Redesigning a minibinder against the copper resistance protein CopC

The target is CopC, a copper resistance protein, and the sequence used here may be only one domain of it. The binder is a minibinder of 94 residues.

Target sequence: MLTQIDYLVRANEVWRESFAVQSGDPPEAVDLTGSAFRAQLRSSEGALLVVLDASTGNGRLQISDPPTDGMVSWNVPVSVLQNLEPGDYVYDVVWTDAGGVPDTIMAGVVTIERGITR

Starting binder sequence: GSLYLLPSAPAPGDPDLERDLEALAEELRRALAGEPEVLAVDARLAVSGDRATVVIPIRLRDDASPEDFRRVYRRAQEEFRAFFERRRERRARR

The binder met the target in two places. Its first strand, residues 1 to 7, lined up beside the target strand that runs from Arg16 to Ser23, pairing backbone to backbone. Its long second helix lay over the target loop from Gly24 to Ala29 and reached Asp69. A few residues on the binder's third and fourth strands sat near the target's first residues, Met1 to Ile5. The site mixes greasy surface (Phe19, Pro26, Pro27, Met71) with acidic side chains (Glu13, Glu17, Asp25, Glu28, Asp69).

The structures are computed models, and every verdict on binding is also a computation, resting on how a structure prediction model rated the interface; nothing was measured, and whether any of these designs really binds is unknown. Each mutant was compared with the incumbent, the best design up to that point.

1. Leucine 6 to valine plus arginine 81 to proline: probably a worse binder. In the incumbent, Leu6 on the first strand packed against the target's Thr3 and Phe19 and paired through its backbone with Ala20 and Gln22. Val6 kept only Thr3. On the second helix, Arg81 had packed on Pro26 and Glu28 and formed a salt bridge with Glu28, while Pro81 touched Pro26 alone. Proline has no charge to offer Glu28, which may be part of the loss, but the two replacements can't be separated. The starting design stayed the incumbent.

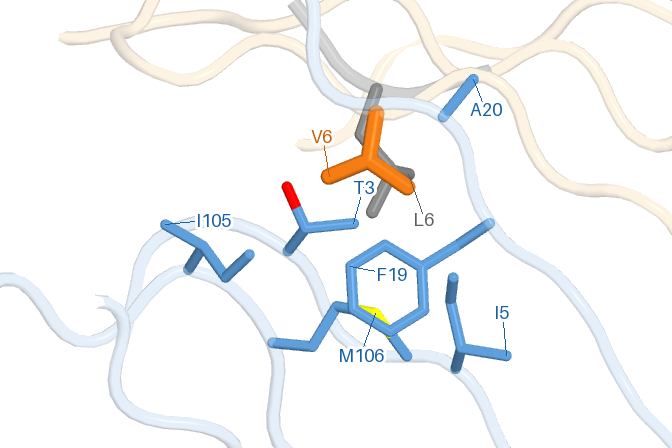
Leucine 6 to valine, with the old side chain in gray, the new one in orange and target residues including Thr3, Phe19 and Ala20 in blue. Dashes in these pictures mark polar contacts in a single prediction; only those that persist from model to model count as bonds in the text.

2. Consider leucine 6 to valine with arginine 81 to isoleucine, which was predicted to worsen binding by a wide margin. Leu6 and Arg81 began with the contacts just described: a greasy side chain on Thr3 and Phe19, and a positive charge beside Glu28. The model could not place this mutant reliably on the target, so there are no new contacts to read. Isoleucine, like proline, cannot pair with Glu28's charge, which may have mattered here too. The incumbent was unchanged.

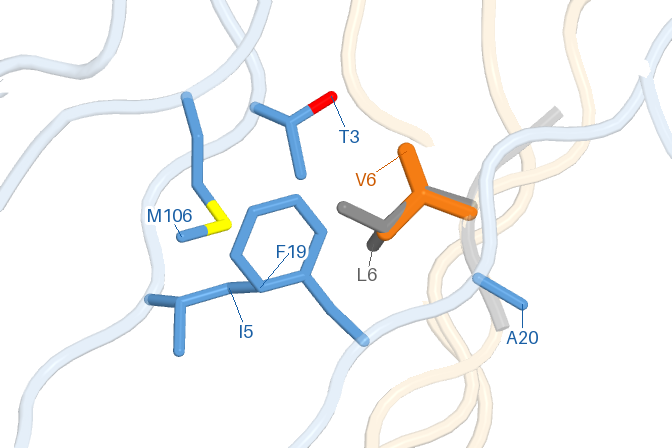
Leucine 6 to valine, drawn with the target's Thr3, Ile5, Phe19, Ala20 and Met106.

3. Swapping in tyrosine 4 to leucine and valine 55 to serine was predicted to leave the binder a far weaker partner for the target. Tyr4, on the first strand, had packed on the target's Ile5 and Tyr7 while its backbone paired with Ser18 and Ala20. Val55, on the fourth strand, only brushed Thr3 and Ile5. The mutant had no dependable placement. Leucine is greasy but lacks tyrosine's aromatic ring, a possible reason for the drop, though the serine came along with it. The incumbent stayed.

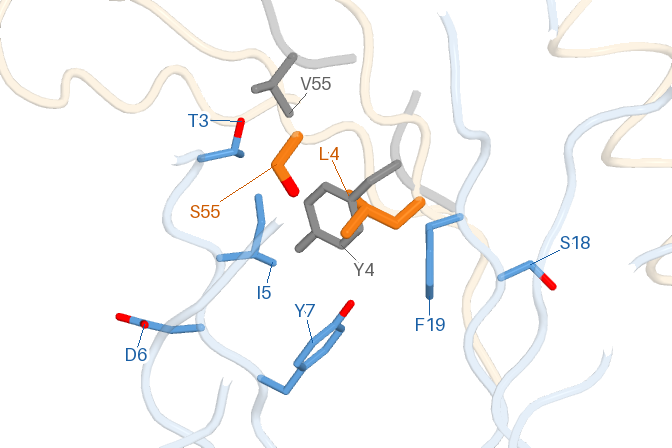
Tyrosine 4 to leucine and valine 55 to serine, drawn with target residues including Thr3, Ile5, Tyr7 and Phe19.

4. Swapped into the incumbent together, alanine 9 to aspartate, phenylalanine 69 to tyrosine, glutamine 77 to arginine and arginine 88 to lysine were predicted to improve binding. Asp9, in the loop after the first strand, lightly touched Gln22 and Ser23, where Ala9 had no steady contact. Tyr69 packed on Ser18 as Phe69 had. Gln77 had hydrogen-bonded to Gln22 and to the backbone of Pro27; Arg77 made a salt bridge with Asp69 instead. Lys88 kept its side chain's hydrogen bond to the backbone of Asp25 and also packed on that residue. The new pairing of opposite charges at Asp69 may have helped, but no single replacement can take the credit. All four were carried forward in a new incumbent.

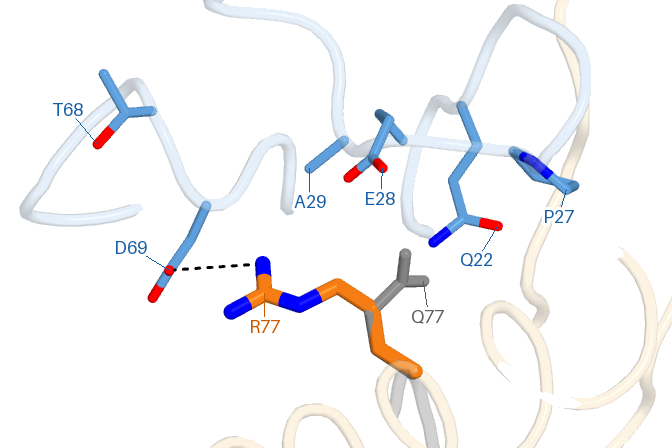
Glutamine 77 to arginine, drawn with target residues including Gln22, Pro27, Glu28 and Asp69.

5. With arginine 81 to isoleucine alone, this binder was predicted to grip the target far worse. Arg81 had packed on the target's Pro26 and Glu28 and held a salt bridge with Glu28. Ile81 packed on Pro26 and Pro27, so it found greasy contact but gave up the charge pairing. Elsewhere, Arg77 lost its salt bridge with Asp69, and both Phe80 and Phe84 lost some packing. The likely reason is the missing positive charge beside Glu28. Arg81 stayed in the incumbent.

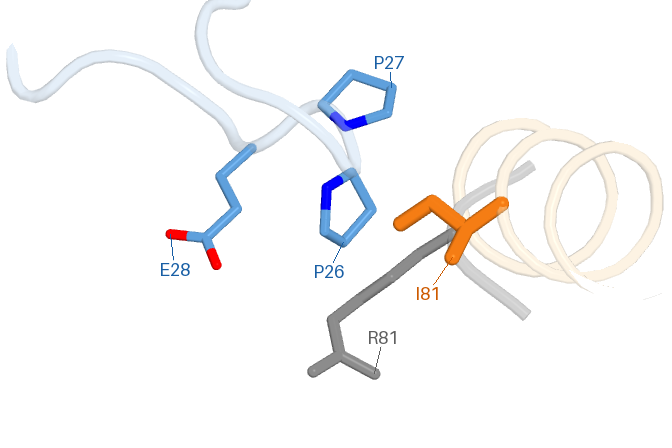
Arginine 81 to isoleucine, drawn with the target's Pro26, Pro27 and Glu28.

6. When you put phenylalanine 80 to tyrosine into the binder, predicted affinity for the target holds about level. Phe80, on the second helix, packed on the target's Gln22 and Pro27, and Tyr80 packed on the same two residues. Both side chains carry an aromatic ring, which is probably why so little changed. The added hydroxyl made no new contact with the target. The incumbent kept Phe80.

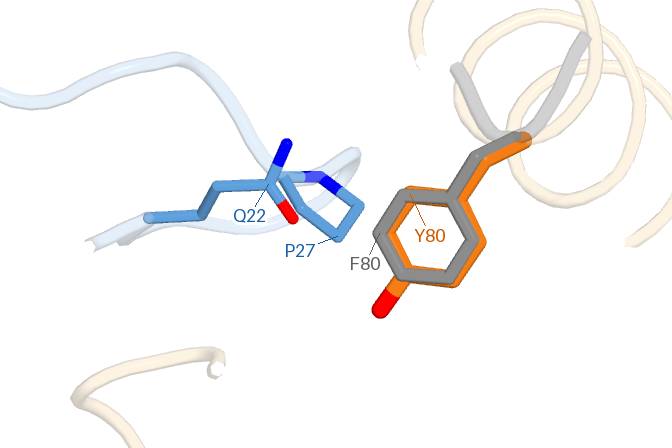
Phenylalanine 80 to tyrosine, drawn with the target's Gln22 and Pro27.

7. Phenylalanine 84 to methionine: probably a better binder. Residue 84 lies one helical turn beyond residue 80, over the target's proline pair. Phe84 packed on Pro26 and Pro27, and Met84 packed on the same two. The contacts therefore don't explain the predicted gain. Methionine is greasy like phenylalanine but more flexible, so it may settle on the prolines more easily; that is only a guess. Met84 was carried forward in a new incumbent.

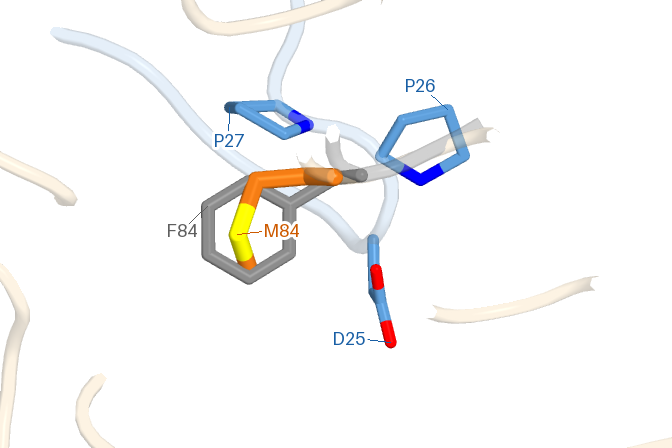
Phenylalanine 84 to methionine, drawn with the target's Asp25, Pro26 and Pro27.

8. Consider glycine 1 to glutamate with leucine 6 to glutamine, which was predicted to worsen binding severely. Gly1, at the start of the first strand, came just within reach of the target's Arg16 and Glu17. Leu6 by now packed on Thr3, Ile5, Phe19 and Met106, with its backbone still paired to Ala20 and Gln22. No trustworthy arrangement emerged for the mutant. Putting a polar side chain into Leu6's greasy surroundings is a plausible cause, although the new charge at position 1 may have contributed. The incumbent was kept.

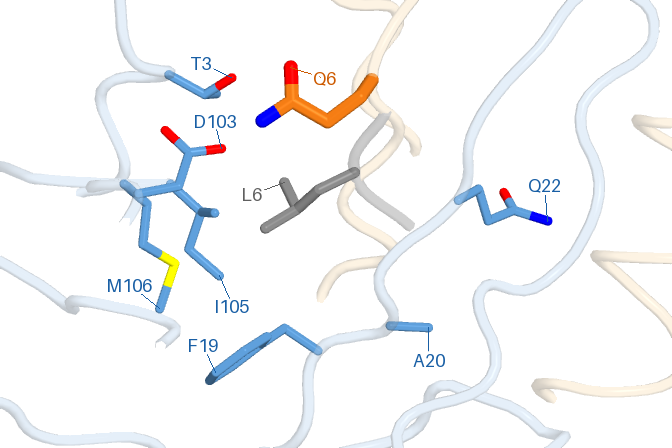
Leucine 6 to glutamine, laid onto the earlier design's pose and drawn with target residues including Thr3, Phe19, Ala20 and Met106.

9. Swapping in serine 2 to histidine, leucine 6 to asparagine, proline 10 to tryptophan and methionine 84 to lysine was predicted to leave the binder far weaker against the target. Ser2 had paired through its backbone with Ser18, Leu6 had filled its greasy spot, Pro10 had grazed Met1, and Met84 had covered Pro26 and Pro27. The model gave no reliable picture of how the mutant would sit. Two of the replacements exchanged greasy side chains for polar or charged ones at greasy contacts, which may well have hurt, but the four can't be told apart. The incumbent stayed as it was.

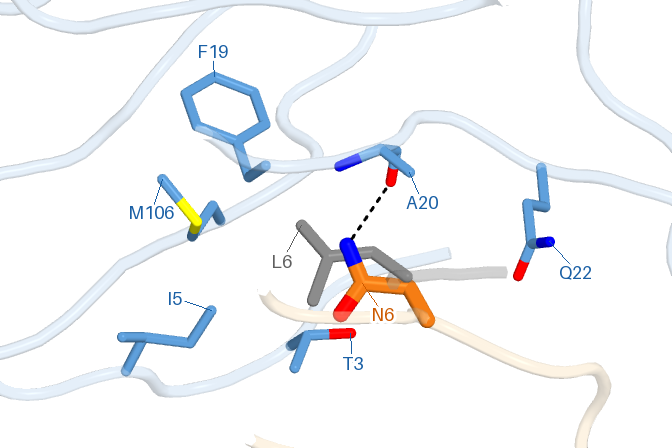
Leucine 6 to asparagine, drawn with target residues including Thr3, Ile5, Phe19 and Met106.

10. Swapped into the incumbent, the set of serine 2 to aspartate, glutamate 35 to aspartate, arginine 74 to glutamate and phenylalanine 80 to arginine was predicted to impair binding badly. Asp2 kept the backbone pairing with Ser18 but placed a negative charge near the target's Glu17. Residue 35, in a loop, had no steady contact before or after. Arg74 had held a salt bridge with Asp69, and Glu74 put like charge there instead. Arg80 hydrogen-bonded to Gln22 and still packed on Pro27. Repulsion between acidic side chains probably contributed, though the share of each replacement is unknown. None was kept.

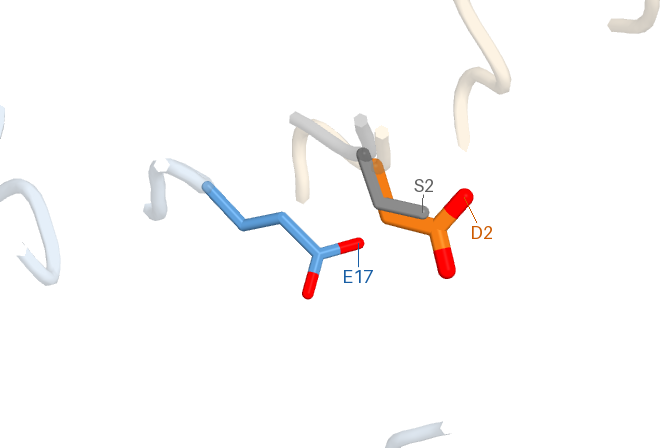
Serine 2 to aspartate, drawn with the target's Glu17.

11. With leucine 5 to tyrosine and arginine 70 to glutamate, this binder was predicted to grip the target much worse. Leu5, on the first strand, had packed on the target's Gln22. Arg70, on the second helix, had only light contact with Asp65 and Met71. The mutant could not be positioned with any confidence, so its contacts are unknown. Glutamate reverses the charge near Asp65, which may have been unfavorable, but the bulkier Tyr5 could equally be to blame. The incumbent stood.

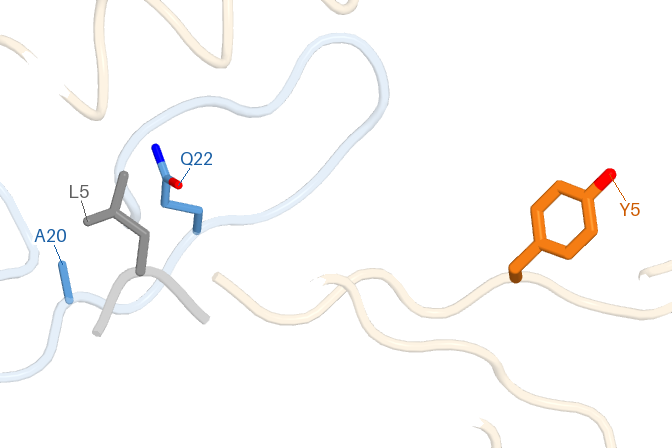
Leucine 5 to tyrosine, laid onto the earlier design's pose and drawn with the target's Ala20 and Gln22.

12. When you put glycine 1 to valine and tyrosine 4 to aspartate into the binder, predicted affinity for the target falls steeply. Gly1 had little contact to lose. Tyr4 had packed on the target's Ile5 and Tyr7, with its backbone paired to Ser18 and Ala20. Again the model offered no placement worth reading. Aspartate is small and charged, a poor substitute for an aromatic ring beside Ile5 and Tyr7, and that may be the main problem. Gly1 and Tyr4 remained in the incumbent.

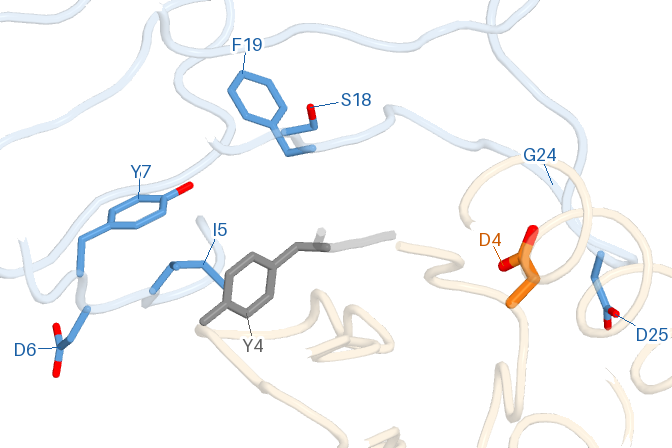
Tyrosine 4 to aspartate, laid onto the earlier design's pose and drawn with target residues including Ile5, Tyr7, Ser18 and Phe19.

13. Aspartate 62 to asparagine: probably a neutral change. Asp62 sits in a loop of the binder, where its negative charge lay close to the target's Glu13. Asn62 removed that charge and just grazed Glu13. Easing a like-charge clash might sound helpful, yet the prediction hardly moved, perhaps because the interface depended little on this spot. The incumbent kept Asp62.

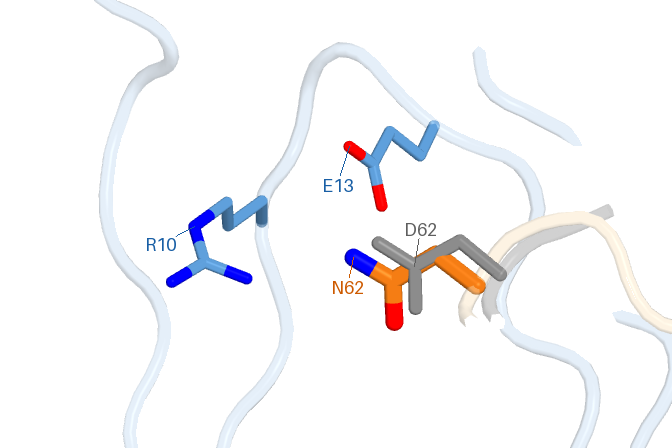
Aspartate 62 to asparagine, drawn with the target's Arg10 and Glu13.

14. Consider arginine 44 to leucine, which was predicted to leave binding about where it was. Arg44, on the third strand, used its side chain to hydrogen-bond to the backbone of the target's Gln4. Leu44 had no steady contact, while the binder's Thr53 gained packing on Met1. The lost hydrogen bond was probably worth little, or the small gain nearby made up for it. Arg44 stayed.

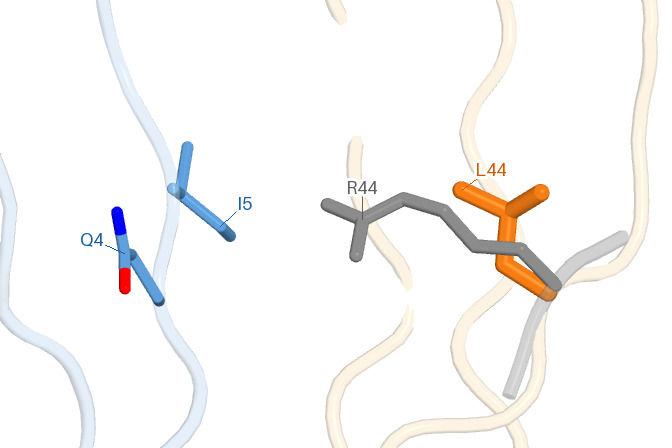
Arginine 44 to leucine, drawn with the target's Gln4 and Ile5.

15. Swapping in phenylalanine 80 to isoleucine was predicted to leave the binder a weaker partner for the target. Phe80 had packed on Gln22 and Pro27, whereas Ile80 made only slight contact with Pro27. Tyr4, Pro7 and Ser8 gained some packing, but Ser8 lost its backbone pairing with Gln22 and Arg44 lost its hydrogen bond to Gln4. Isoleucine is greasy but smaller than phenylalanine and has no ring, which probably explains the thinner contact. Phe80 was retained.

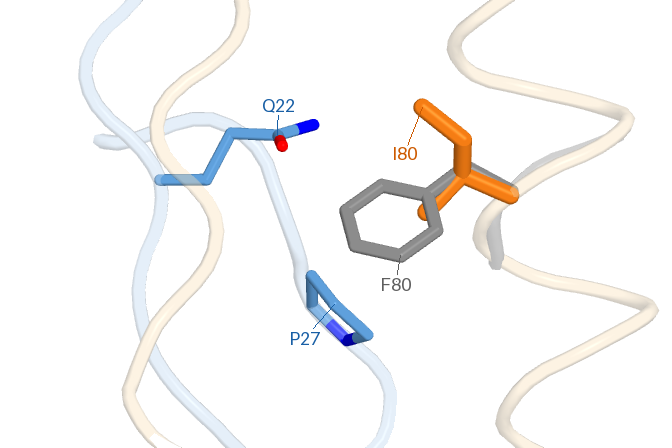
Phenylalanine 80 to isoleucine, drawn with the target's Gln22 and Pro27.

16. Swapped into the incumbent, the combination of serine 2 to glutamate, valine 55 to tyrosine, arginine 77 to glutamate and lysine 88 to leucine was predicted to impair binding heavily. Glu2 kept its backbone pairing with Ser18 and packed on Glu17. Tyr55 still packed on Thr3, as Val55 had. Glu77 gave up the salt bridge with Asp69 for light contacts around Pro27, and Leu88 lost the hydrogen bond to the backbone of Asp25. Losing positive charge near Asp69 and Asp25 probably mattered, but the four replacements came together. The incumbent was unchanged.

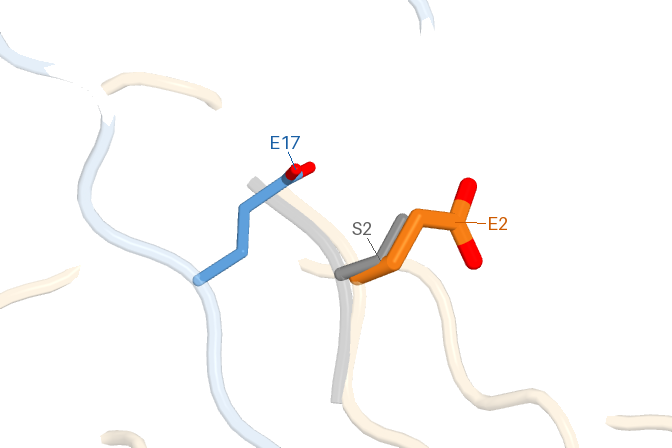
Serine 2 to glutamate, drawn with the target's Glu17.

17. With glutamate 85 to valine, this binder was predicted to grip the target about the same. Glu85, on the second helix, packed on the target's Pro26, and so did Val85. Small packing contacts disappeared at Leu6, Met84 and Lys88, without much effect on the prediction. Contact with Pro26 apparently did not depend on the charge at position 85. Glu85 stayed in the incumbent.

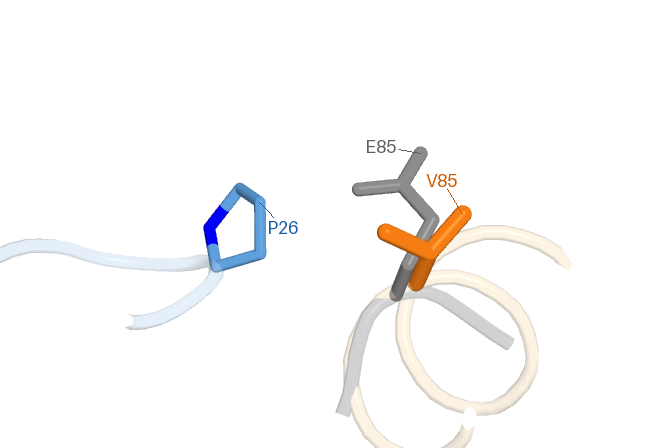
Glutamate 85 to valine, drawn with the target's Pro26.

18. When you put proline 10 to leucine and valine 55 to glutamine into the binder, predicted affinity for the target rises. Pro10 had barely met Met1; Leu10 instead lay lightly against Gly24, Asp25 and Pro27. Val55 had packed on Thr3, while Gln55 hydrogen-bonded to Thr3 and to the backbone of Gln4. Tyr4 also gained packing on Phe19, and Asp9 on Gly24. The polar Gln55 may suit the hydrogen-bonding groups there, but neither replacement was tested alone. Both were carried forward in a new incumbent.

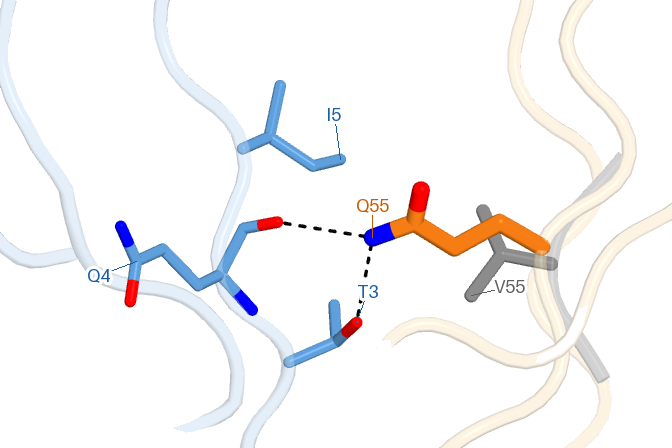
Valine 55 to glutamine, drawn with the target's Thr3, Gln4 and Ile5.

19. Arginine 81 to isoleucine, now in the newer incumbent: probably a much worse binder. Arg81 was again packed on Pro26 and Glu28, with its salt bridge to Glu28 intact. This time the model could not settle the mutant on the target at all. The loss of positive charge beside Glu28 is again the likeliest reason. Arg81 was kept.

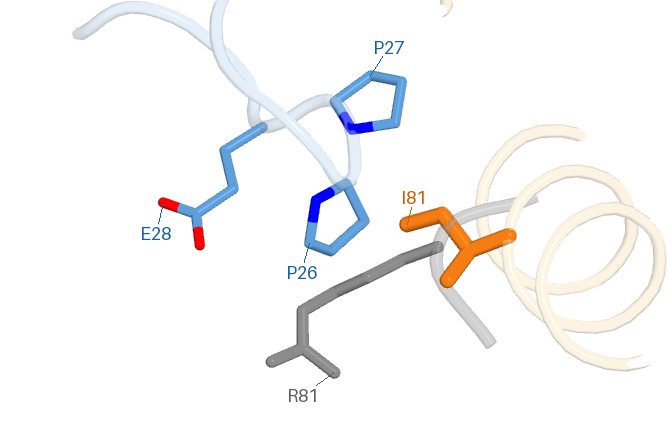
Arginine 81 to isoleucine, drawn with the target's Pro26, Pro27 and Glu28.

The best design overall was the mutant from trial 18. It differs from the start by Asp9, Leu10, Gln55, Tyr69, Arg77, Met84 and Lys88, and it is predicted to bind far better than the starting design.

Final binder sequence: GSLYLLPSDLAPGDPDLERDLEALAEELRRALAGEPEVLAVDARLAVSGDRATVQIPIRLRDDASPEDYRRVYRRAREEFRAFMERRKERRARR

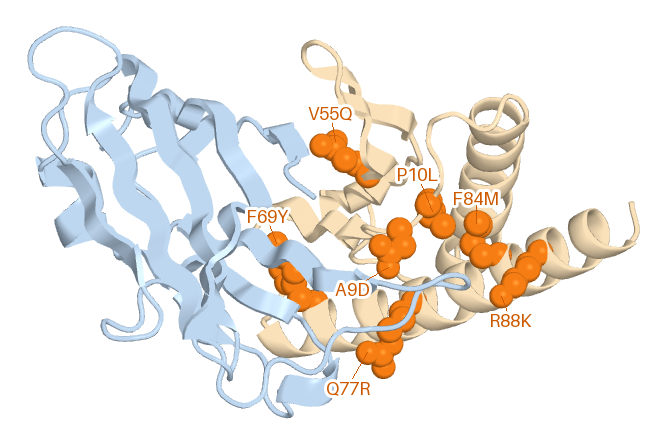
The whole final complex, with the target in pale blue, the binder in pale orange and the side chains that differ from the start as orange spheres.

What does this target want from a binder? The predictions favor a first strand that pairs along Ser18 to Gln22, with a greasy side chain at position 6 and an aromatic one at position 4. Every mutant that changed either residue was predicted to do worse, but always with another replacement alongside, so those lessons are likely rather than proven. The same caution applies to position 2, where serine remained and histidine, aspartate and glutamate all appeared in losing sets.

On the second helix, the clearest lesson is Arg81. Isoleucine alone was predicted to be far worse in two different incumbents, so a positive charge facing Glu28 looks important. Positive side chains at 74 and 77, near Asp69, and at 88, near Asp25, fit the same pattern, though none was tested alone. Position 80 favors an aromatic ring over Gln22 and Pro27: tyrosine matched phenylalanine, while isoleucine fell short. At 84, methionine was favored over phenylalanine on the proline pair. At position 55, glutamine reaching Thr3 and Gln4 looks promising, with the credit shared with Leu10.

The main things to avoid are acidic side chains near Asp69 and Glu17, and polar ones in the greasy spot at position 6, all with the doubt that comes from mixed sets. Not every contact deserves equal care, however. Single replacements at 44, 62 and 85 barely moved the prediction, even where a hydrogen bond vanished or a like-charge contact was relieved.